Interviewer: The target is a DUF4468 domain-containing protein from Paraflavitalea.

Target sequence: MRSLLFILLIMSVDAEAQLPRNTLDQYEYAQEITLNAPDSLLKQRARNFFRQPFIIHWDSVAFVEAAHTGKGHIMMRINHWFSGFTVPIALTLEIEVKDNGYRYSIRHLEADKKNSIYLFPLEQKPEAVNSVVYEQLLQKTQRYIGSTISMLKRFMQGDL

Starting minibinder: MSNKYYKSKNPEAMARNTEDEIRELEEAIEEAKKSGNKIKAYALEVVLELAKEDLEDIRKSIQ

Folding the sequences together gives this model.
């Protein structure tokens, strides 16, 4: 067994490579998942997930027949030297239930900069935002969304 | 203007707030386990782990 080949295949050093992009070069987390569960049960589980403000604080939620959409934000703690501050990261989660399975999509990732009512898309670092802060935003966004997806999958599987 | 969009705090205050959050999460997890609510207990444990990671990062920035 050549362990060197396994180590090279696992190593990743680019934080921006951890946030997947869609065909429009925008950050998007999406996956289609097949389960052996009725659509009505999956819709109920999705609704239950949206009632849980564990990681994401939901600003609005809409339930339409087969699609459930939530707009919310994550409160991220950012540190840089002797400064600590909280940055809200806005997002949209959609869960579409069909064919005894579901598809989720997380899109429209936007960060609020201090003293601004204008959000900026995470794809576009503003000049006024420090690059170390920006890299932390990307890294923590990946971690928090990854945890959200894991939690969503457990809710939809009924394992909880 | 709403303060929910952005706040600036020194690292020591942020650490204390995060420590308080961790205590509240630990209490909520125990309550969920006692009531047999496995879904809530699991979800709160995920949030707790994220808060602990944040606290570690905050404490490093103080040093």
């Amino acid at each position: 067994m050549r362990s060197l080949l396994f180590i090279l295949l696992i190593m990743s050093v680019d934080a921006e490579a951890q946030l997947p992009r869609n065909t429009l070069d925008q950050y998007e987390y999406a996956q289609e998942i097949t389960l052996n569960a009725p659509d009505s049960l999956l819709k109920q589980r999705a609704r239950n997930f949206f009632r849980q403000p564990f990681i994401i604080h939901w600003d609005s939620v809409a339930f339409v027949e087969a699609a459930h959409t939530g707009k919310g934000h994550i409160m991220m703690r950012i540190n840089h030297w002797f400064s600590g501050f909280t940055v809200p990261i806005a997002l949209t989660l959609e869960i579409e239930v069909k064919d005894n399975g579901y598809r989720y999509s997380i899109r429209h990732l936007e960060a609020d900069k201090k003293n601004s009512i204008y959000l900026f898309p995470l794809e576009q670092k503003p000049e006024a935002v420090n690059s170390v802060v920006y890299e932390q935003l990307l890294q923590k966004t990946q971690r928090y969304i990854g945890s959200t997806i894991s939690m969503l999958k457990r809710f939809m599987q009924g394992d909880l | 203007m709403s303060n929910k969009y952005y706040k600036s705090k020194n690292p020591e205050a942020m650490a204390r707030n995060t420590e308080d959050e961790i205590r509240e999460l630990e209490e909520a997890i125990e309550e969920a386990k006692k009531s047999g609510n496995k879904i809530k207990a699991y979800a709160l444990e995920v949030v707790l782990e994220l808060a602990k990671e944040d606290l570690e990062d905050i404490r490093k920035s103080i040093q």

Designer: All structures and effects here are model predictions, untested by experiment.

Interviewer: What do K7Q and K9N do to the starting binder?

Designer: Predicted binding is greatly improved, and this candidate becomes the parent. Lys7, on the binder's strand, has no stable contact, while Gln7 grazes target Thr86. In the adjoining loop, Asn9 keeps Lys9's backbone hydrogen bond to target Gly84, and binder Val46 gains packing against target Ser147. These small differences hardly explain the gain, though shedding two positive charges may suit a site rich in arginine.

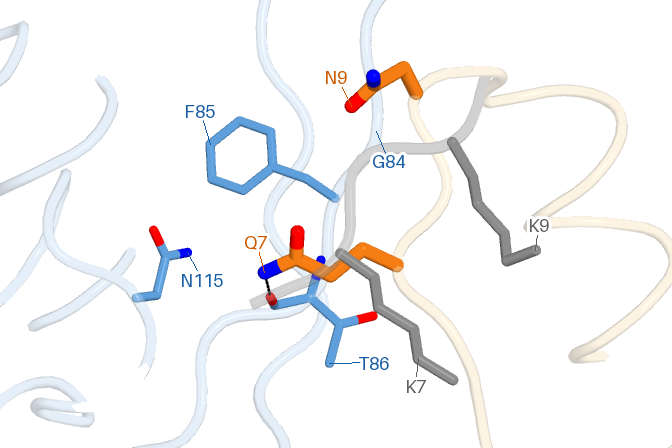
K9N and K7Q near target Gly84, Phe85 and Thr86, with old side chains gray, new ones orange and target residues blue. In every panel, a dashed line is a polar contact in that particular model; the text goes by what most predictions agree on, which may be fewer bonds.

Interviewer: What about N9G, I39L and D57R?

Designer: The candidate is predicted to bind much worse, with no reliable placement on the target. In the parent, Asn9 bonds to target Gly84. On the second helix, Ile39 rests against target Phe155, and Asp57 forms salt bridges with target Lys140 and Arg143. Arginine would plausibly repel that pair, but the three changes cannot be separated.

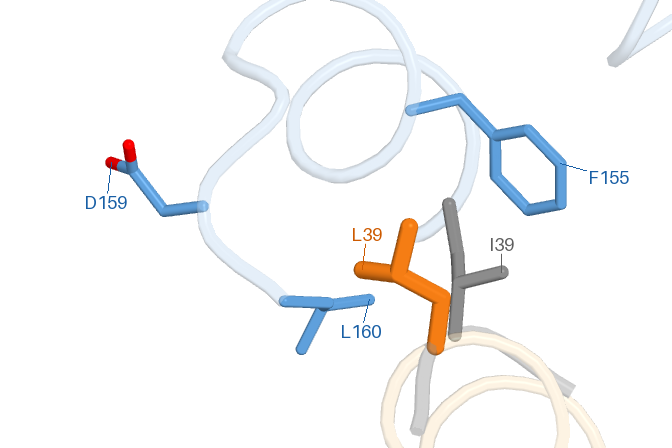
I39L overlaid on the parent's pose, near target Phe155 and Leu160.

Interviewer: And Y5W, V47A and S61F?

Designer: The predicted effect is strongly negative, and no convincing pose emerges. The parent's loop residue Tyr5 lies against target Met75 and Thr86, Val47 touches target Phe54, and Ser61 skims target Asn79, Trp81 and Phe82. Alanine could leave a hydrophobic gap, while the larger rings could crowd their surroundings.

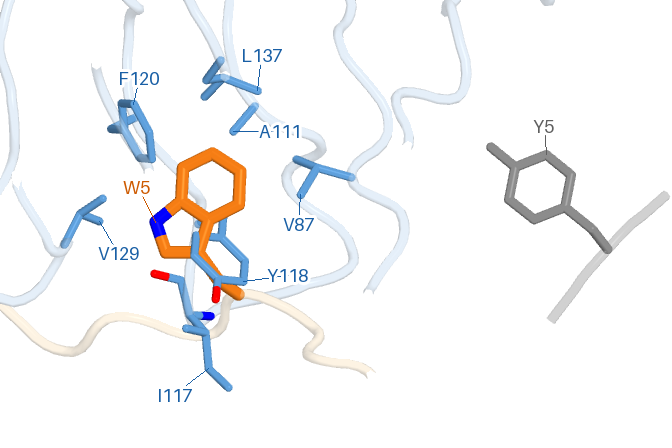
Y5W overlaid on the parent's pose, near target Val87, Ile117 and Tyr118.

Interviewer: How do Y6F and A43G fare?

Designer: The modelled interaction gets stronger, so both are carried forward. Tyr6 only brushes target Thr86, whereas Phe6 makes a backbone hydrogen bond with it. Gly43 gives up most of alanine's contact with target Phe54 and Met151, but the pose shifts, bringing binder Ile39 onto the former and Tyr42 onto the latter. Binder Val46 leaves target Ser147. Removing a methyl group may let the helix resettle, though neither change is isolated.

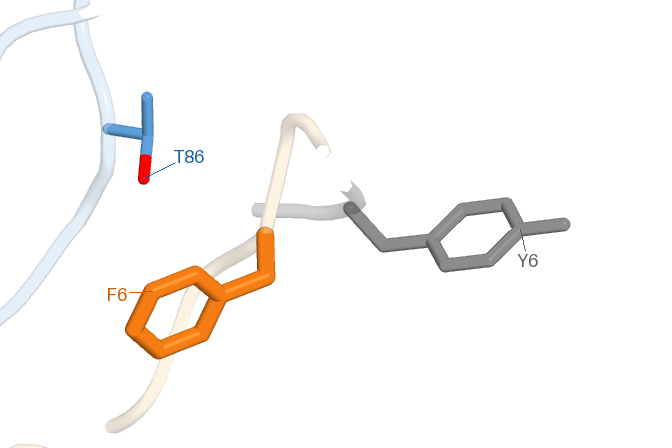
Y6F beside target Thr86.

Interviewer: What happens with P11I and Y42M?

Designer: Predicted binding is much weaker, in a different pose. Pro11, on the first helix, sits against target Phe82, while Ile11 finds no lasting partner. Tyr42 spans target Met151, Arg154 and Leu160, but Met42 retains only the first. A broad ring probably covers this patch better than a thin, flexible chain.

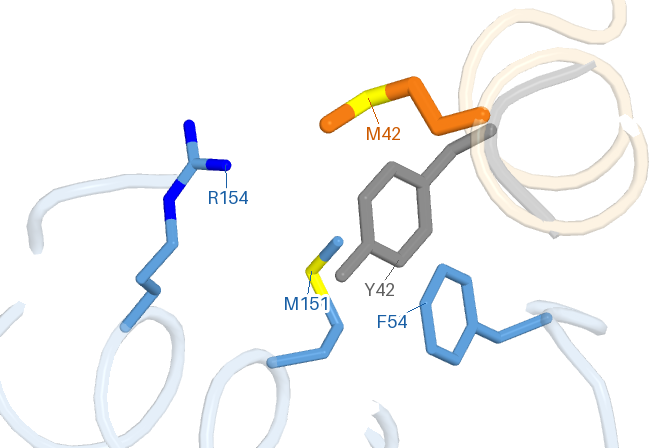
Y42M near target Phe54, Met151 and Arg154, with the parent overlaid on the candidate's pose.

Interviewer: Take K4R, L50G and S61M.

Designer: Predicted binding is sharply reduced, and the binder sits differently. Leu50 nestles among target Ile55, Arg143, Tyr144 and Ser147, whereas glycine merely grazes the arginine. Met61 loses serine's hydrogen bond to target Asn79. Arg4 trades lysine's faint contacts for a salt bridge with target Glu135, which evidently fails to compensate. Losing leucine's bulk is a likely contributor.

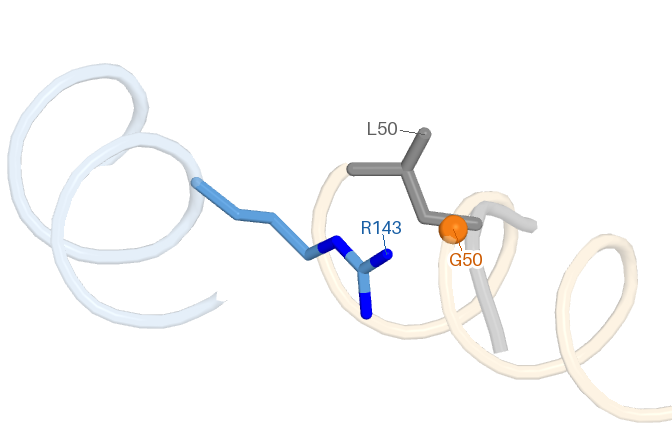
L50G near target Arg143, with the parent overlaid on the candidate's pose.

Interviewer: What of F6Y, E21S and D54F?

Designer: This candidate is predicted to bind far worse and has no dependable pose. The parent's Phe6 bonds to target Thr86, and Glu21 pairs with target Arg77. Binder Asp54 forms salt bridges with target Arg77, Lys140 and Arg143, plus a hydrogen bond to Tyr144. Removing both acids probably leaves this positive cluster poorly matched.

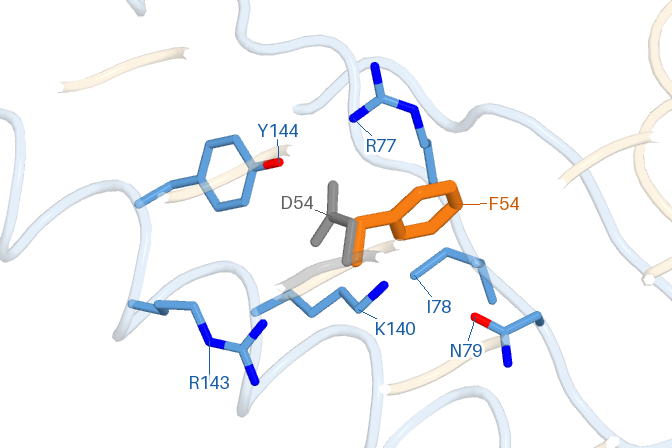
D54F overlaid on the parent's pose, near target Arg77, Lys140, Arg143 and Tyr144.

Interviewer: And N9K with I58S?

Designer: The modelled interaction gets weaker. Asn9 lightly touches target Phe82 and Ser83, and lysine adds only a brush with Gly84. Ser58 replaces isoleucine's packing against target Asn79 with a hydrogen bond. Binder Tyr5 and Asp57 gain packing on target Lys114 and Lys140, respectively, so the contacts give no clear explanation. Lost bulk at 58 may matter.

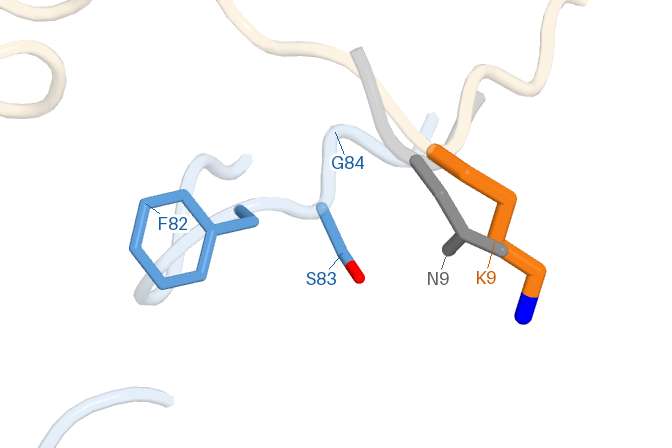
N9K beside target Phe82, Ser83 and Gly84.

Interviewer: How about N10T and D54M?

Designer: Predicted binding falls steeply, and the pose changes. Thr10 loses asparagine's slight contact with target Phe82. Met54 lies against target Gln139, without any of aspartate's salt bridges or its hydrogen bond. Losing that network seems the likelier cause.

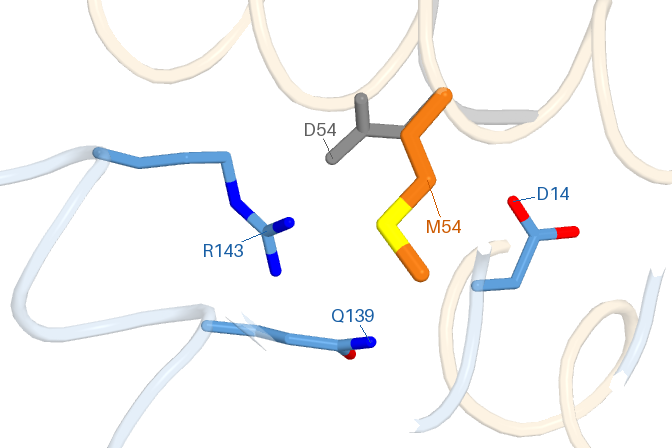
D54M near target Gln139 and Arg143, with the parent overlaid on the candidate's pose.

Interviewer: What do N9S and D54P give?

Designer: Predicted binding is about unchanged, and the parent stays. Pro54 loses aspartate's network and only skims target Arg143, while Ser9 leaves target Phe82 and Ser83 to hydrogen-bond with Glu135. This different pose may compensate, so it does not show that the parent's arrangement can spare Asp54.

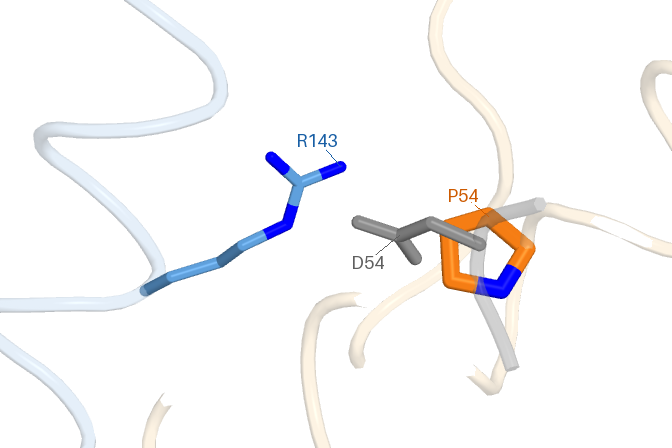
D54P near target Arg143, with the parent overlaid on the candidate's pose.

Interviewer: And Y42Q with D54E?

Designer: The predicted effect is heavily negative, leaving no trustworthy pose. Glutamine removes the ring covering target Met151, Arg154 and Leu160. Glutamate keeps aspartate's charge but is one carbon longer, perhaps misplacing it among the target's basic residues. Either change could be responsible.

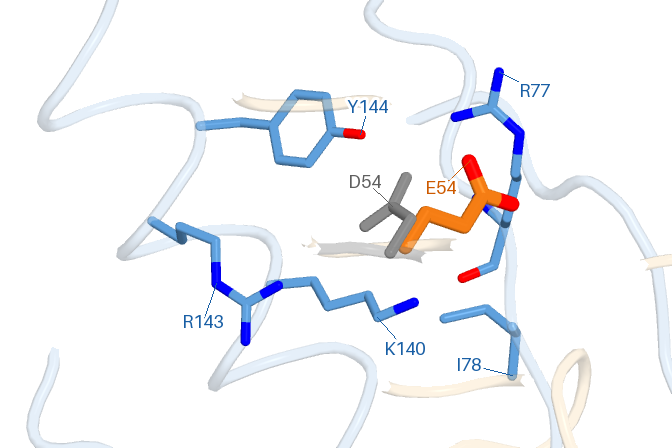
D54E overlaid on the parent's pose, near target Arg77, Lys140, Arg143 and Tyr144.

Interviewer: What about P11L, M14F and T18I on the first helix?

Designer: Predicted binding is stronger, making this the new parent. Leu11 keeps proline's contact with target Phe82, adds Ser83, and forms a backbone hydrogen bond with Phe82. Unlike proline it has an amide hydrogen, but so does the earlier Ile11, so shape or accompanying changes probably matter too. Phe14 keeps methionine's contacts with target Arg77 and Gly84 and exchanges Asn79 for Phe85. Ile18 packs against target Arg77, which threonine hardly reaches. Binder Asn3 and Asn9 also gain hydrogen bonds to target Arg77 and Ser83, respectively. The credit belongs to the set.

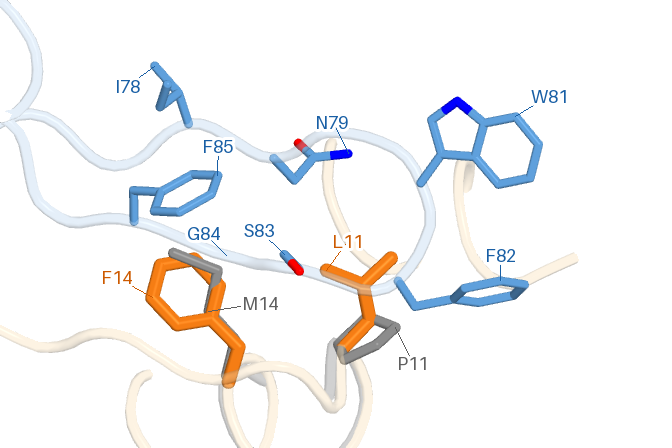
M14F and P11L beside target Phe82, Ser83, Gly84 and Phe85.

Interviewer: How do E49R and I58F compare?

Designer: The modelled interaction is about as strong, so neither is kept. Glu49 has no regular partner, while Arg49 hydrogen-bonds to target Ser147. Phe58 rests on target Asn79, as isoleucine does. Binder Asn3 and Tyr5 lose target Met75, and Asn3 loses its bond to target Arg77, possibly cancelling any gain.

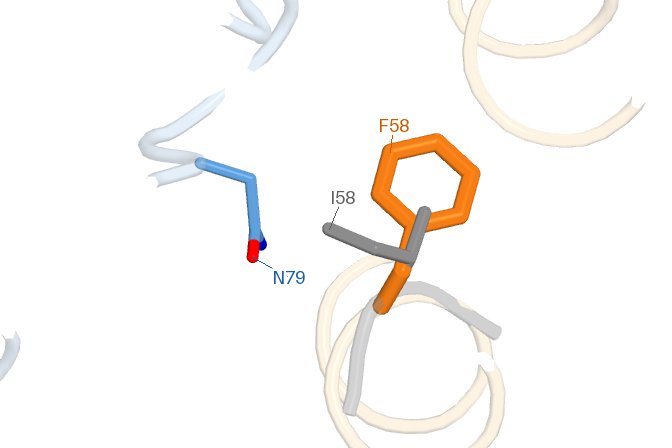
I58F beside target Asn79.

Interviewer: And K4A with D57I?

Designer: The predicted effect is roughly neutral, and the parent remains. Ala4 grazes target Met75 and Thr86, as lysine does. Ile57 gives up the salt bridges to target Lys140 and Arg143, suggesting they are dispensable here. Binder Asn3 loses its contacts, and Tyr5 trades target Thr86 for Pro88.

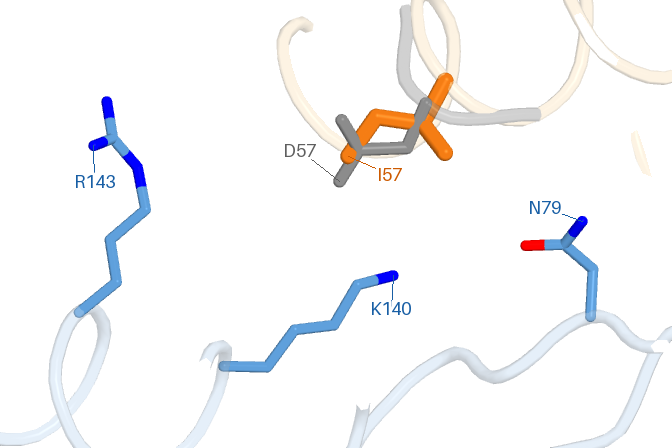
D57I near target Asn79, Lys140 and Arg143.

Interviewer: What follows from Q7K and N9K?

Designer: Predicted binding holds about level, and neither is adopted. Residue 7 moves from target Phe85 to Phe82, Lys9 loses asparagine's bond to target Ser83, and binder Asn3 and Tyr5 lose contacts. This reverses the first candidate's changes at no clear cost, so their benefit apparently depends on context and cannot be charge alone.

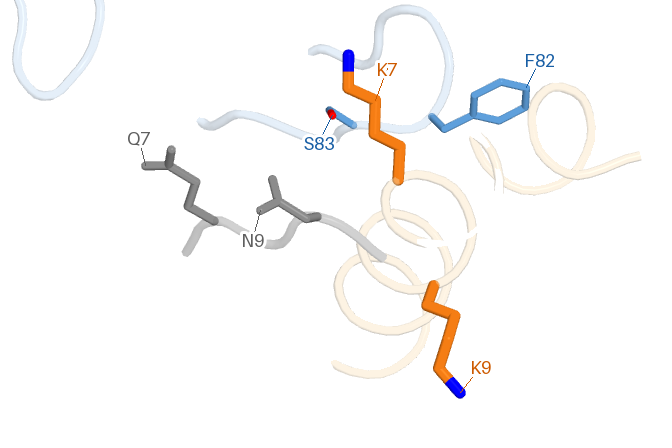
Q7K and N9K near target Phe82 and Ser83, with the parent overlaid on the candidate's pose.

Interviewer: And I39M, L50I and S61D?

Designer: Predicted binding is far weaker, in another pose. Met39 keeps target Phe155 but swaps Phe54 for Gln52 and Met151. Ile50 retains target Arg143 and Tyr144 while losing Ile55 and Ser147, perhaps because it branches closer to the backbone than leucine. Asp61 loses serine's bond to target Asn79.

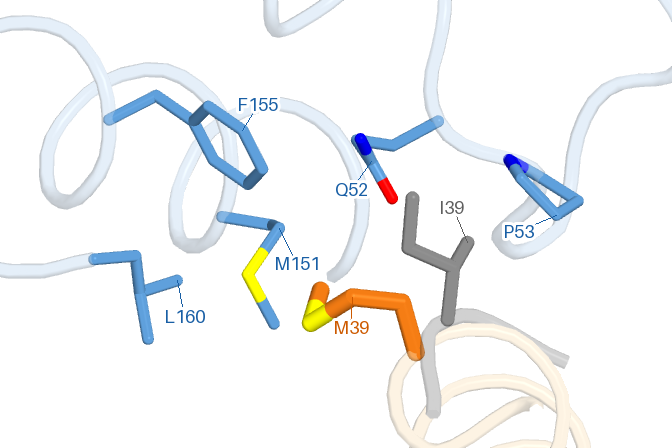
I39M near target Gln52, Met151 and Phe155, with the parent overlaid on the candidate's pose.

Interviewer: Which design is best overall?

Designer: The one carrying Y6F, K7Q, K9N, P11L, M14F, T18I and A43G. It is predicted to bind far better than the start, with a confidently modelled interface.

Final sequence: MSNKYFQSNNLEAFARNIEDEIRELEEAIEEAKKSGNKIKAYGLEVVLELAKEDLEDIRKSIQ

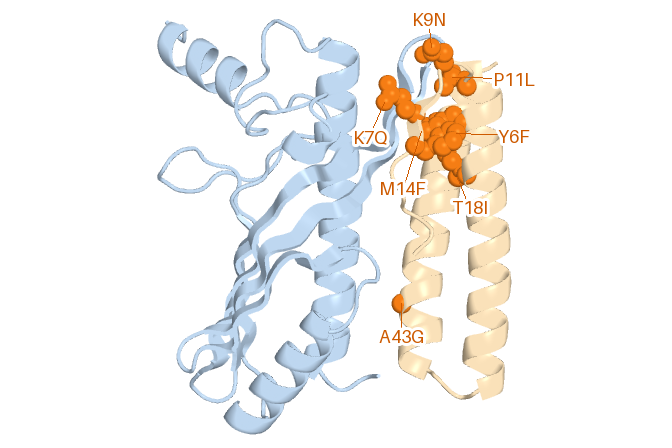
The final complex, with the target pale blue, the binder pale orange and side chains differing from the start as orange spheres.

Interviewer: What does this target want from a binder?

Designer: The predictions favor backbone hydrogen bonds from binder residues 6, 8, 10 and 11 to target Thr86, Gly84 and Phe82, backed by hydrophobic Leu11, Phe14 and Ile18. On the second helix they favor Ile39 and Val47 against target Phe54, a tiny residue at 43, aromatic Tyr42 over target Met151, and Leu50 beside target Ile55 and Tyr144. Acids at 21, 53 and especially 54 complement target Arg77, Lys140 and Arg143, while small, polar Ser61 suits target Asn79.

Positions 4, 7, 9 and 49 look more forgiving, as does 57 with a neutral side chain. The predictions argue against shrinking 47 or 50, removing the ring at 42, enlarging 54 or 61, or putting a positive charge at 57, though each warning comes from combined changes.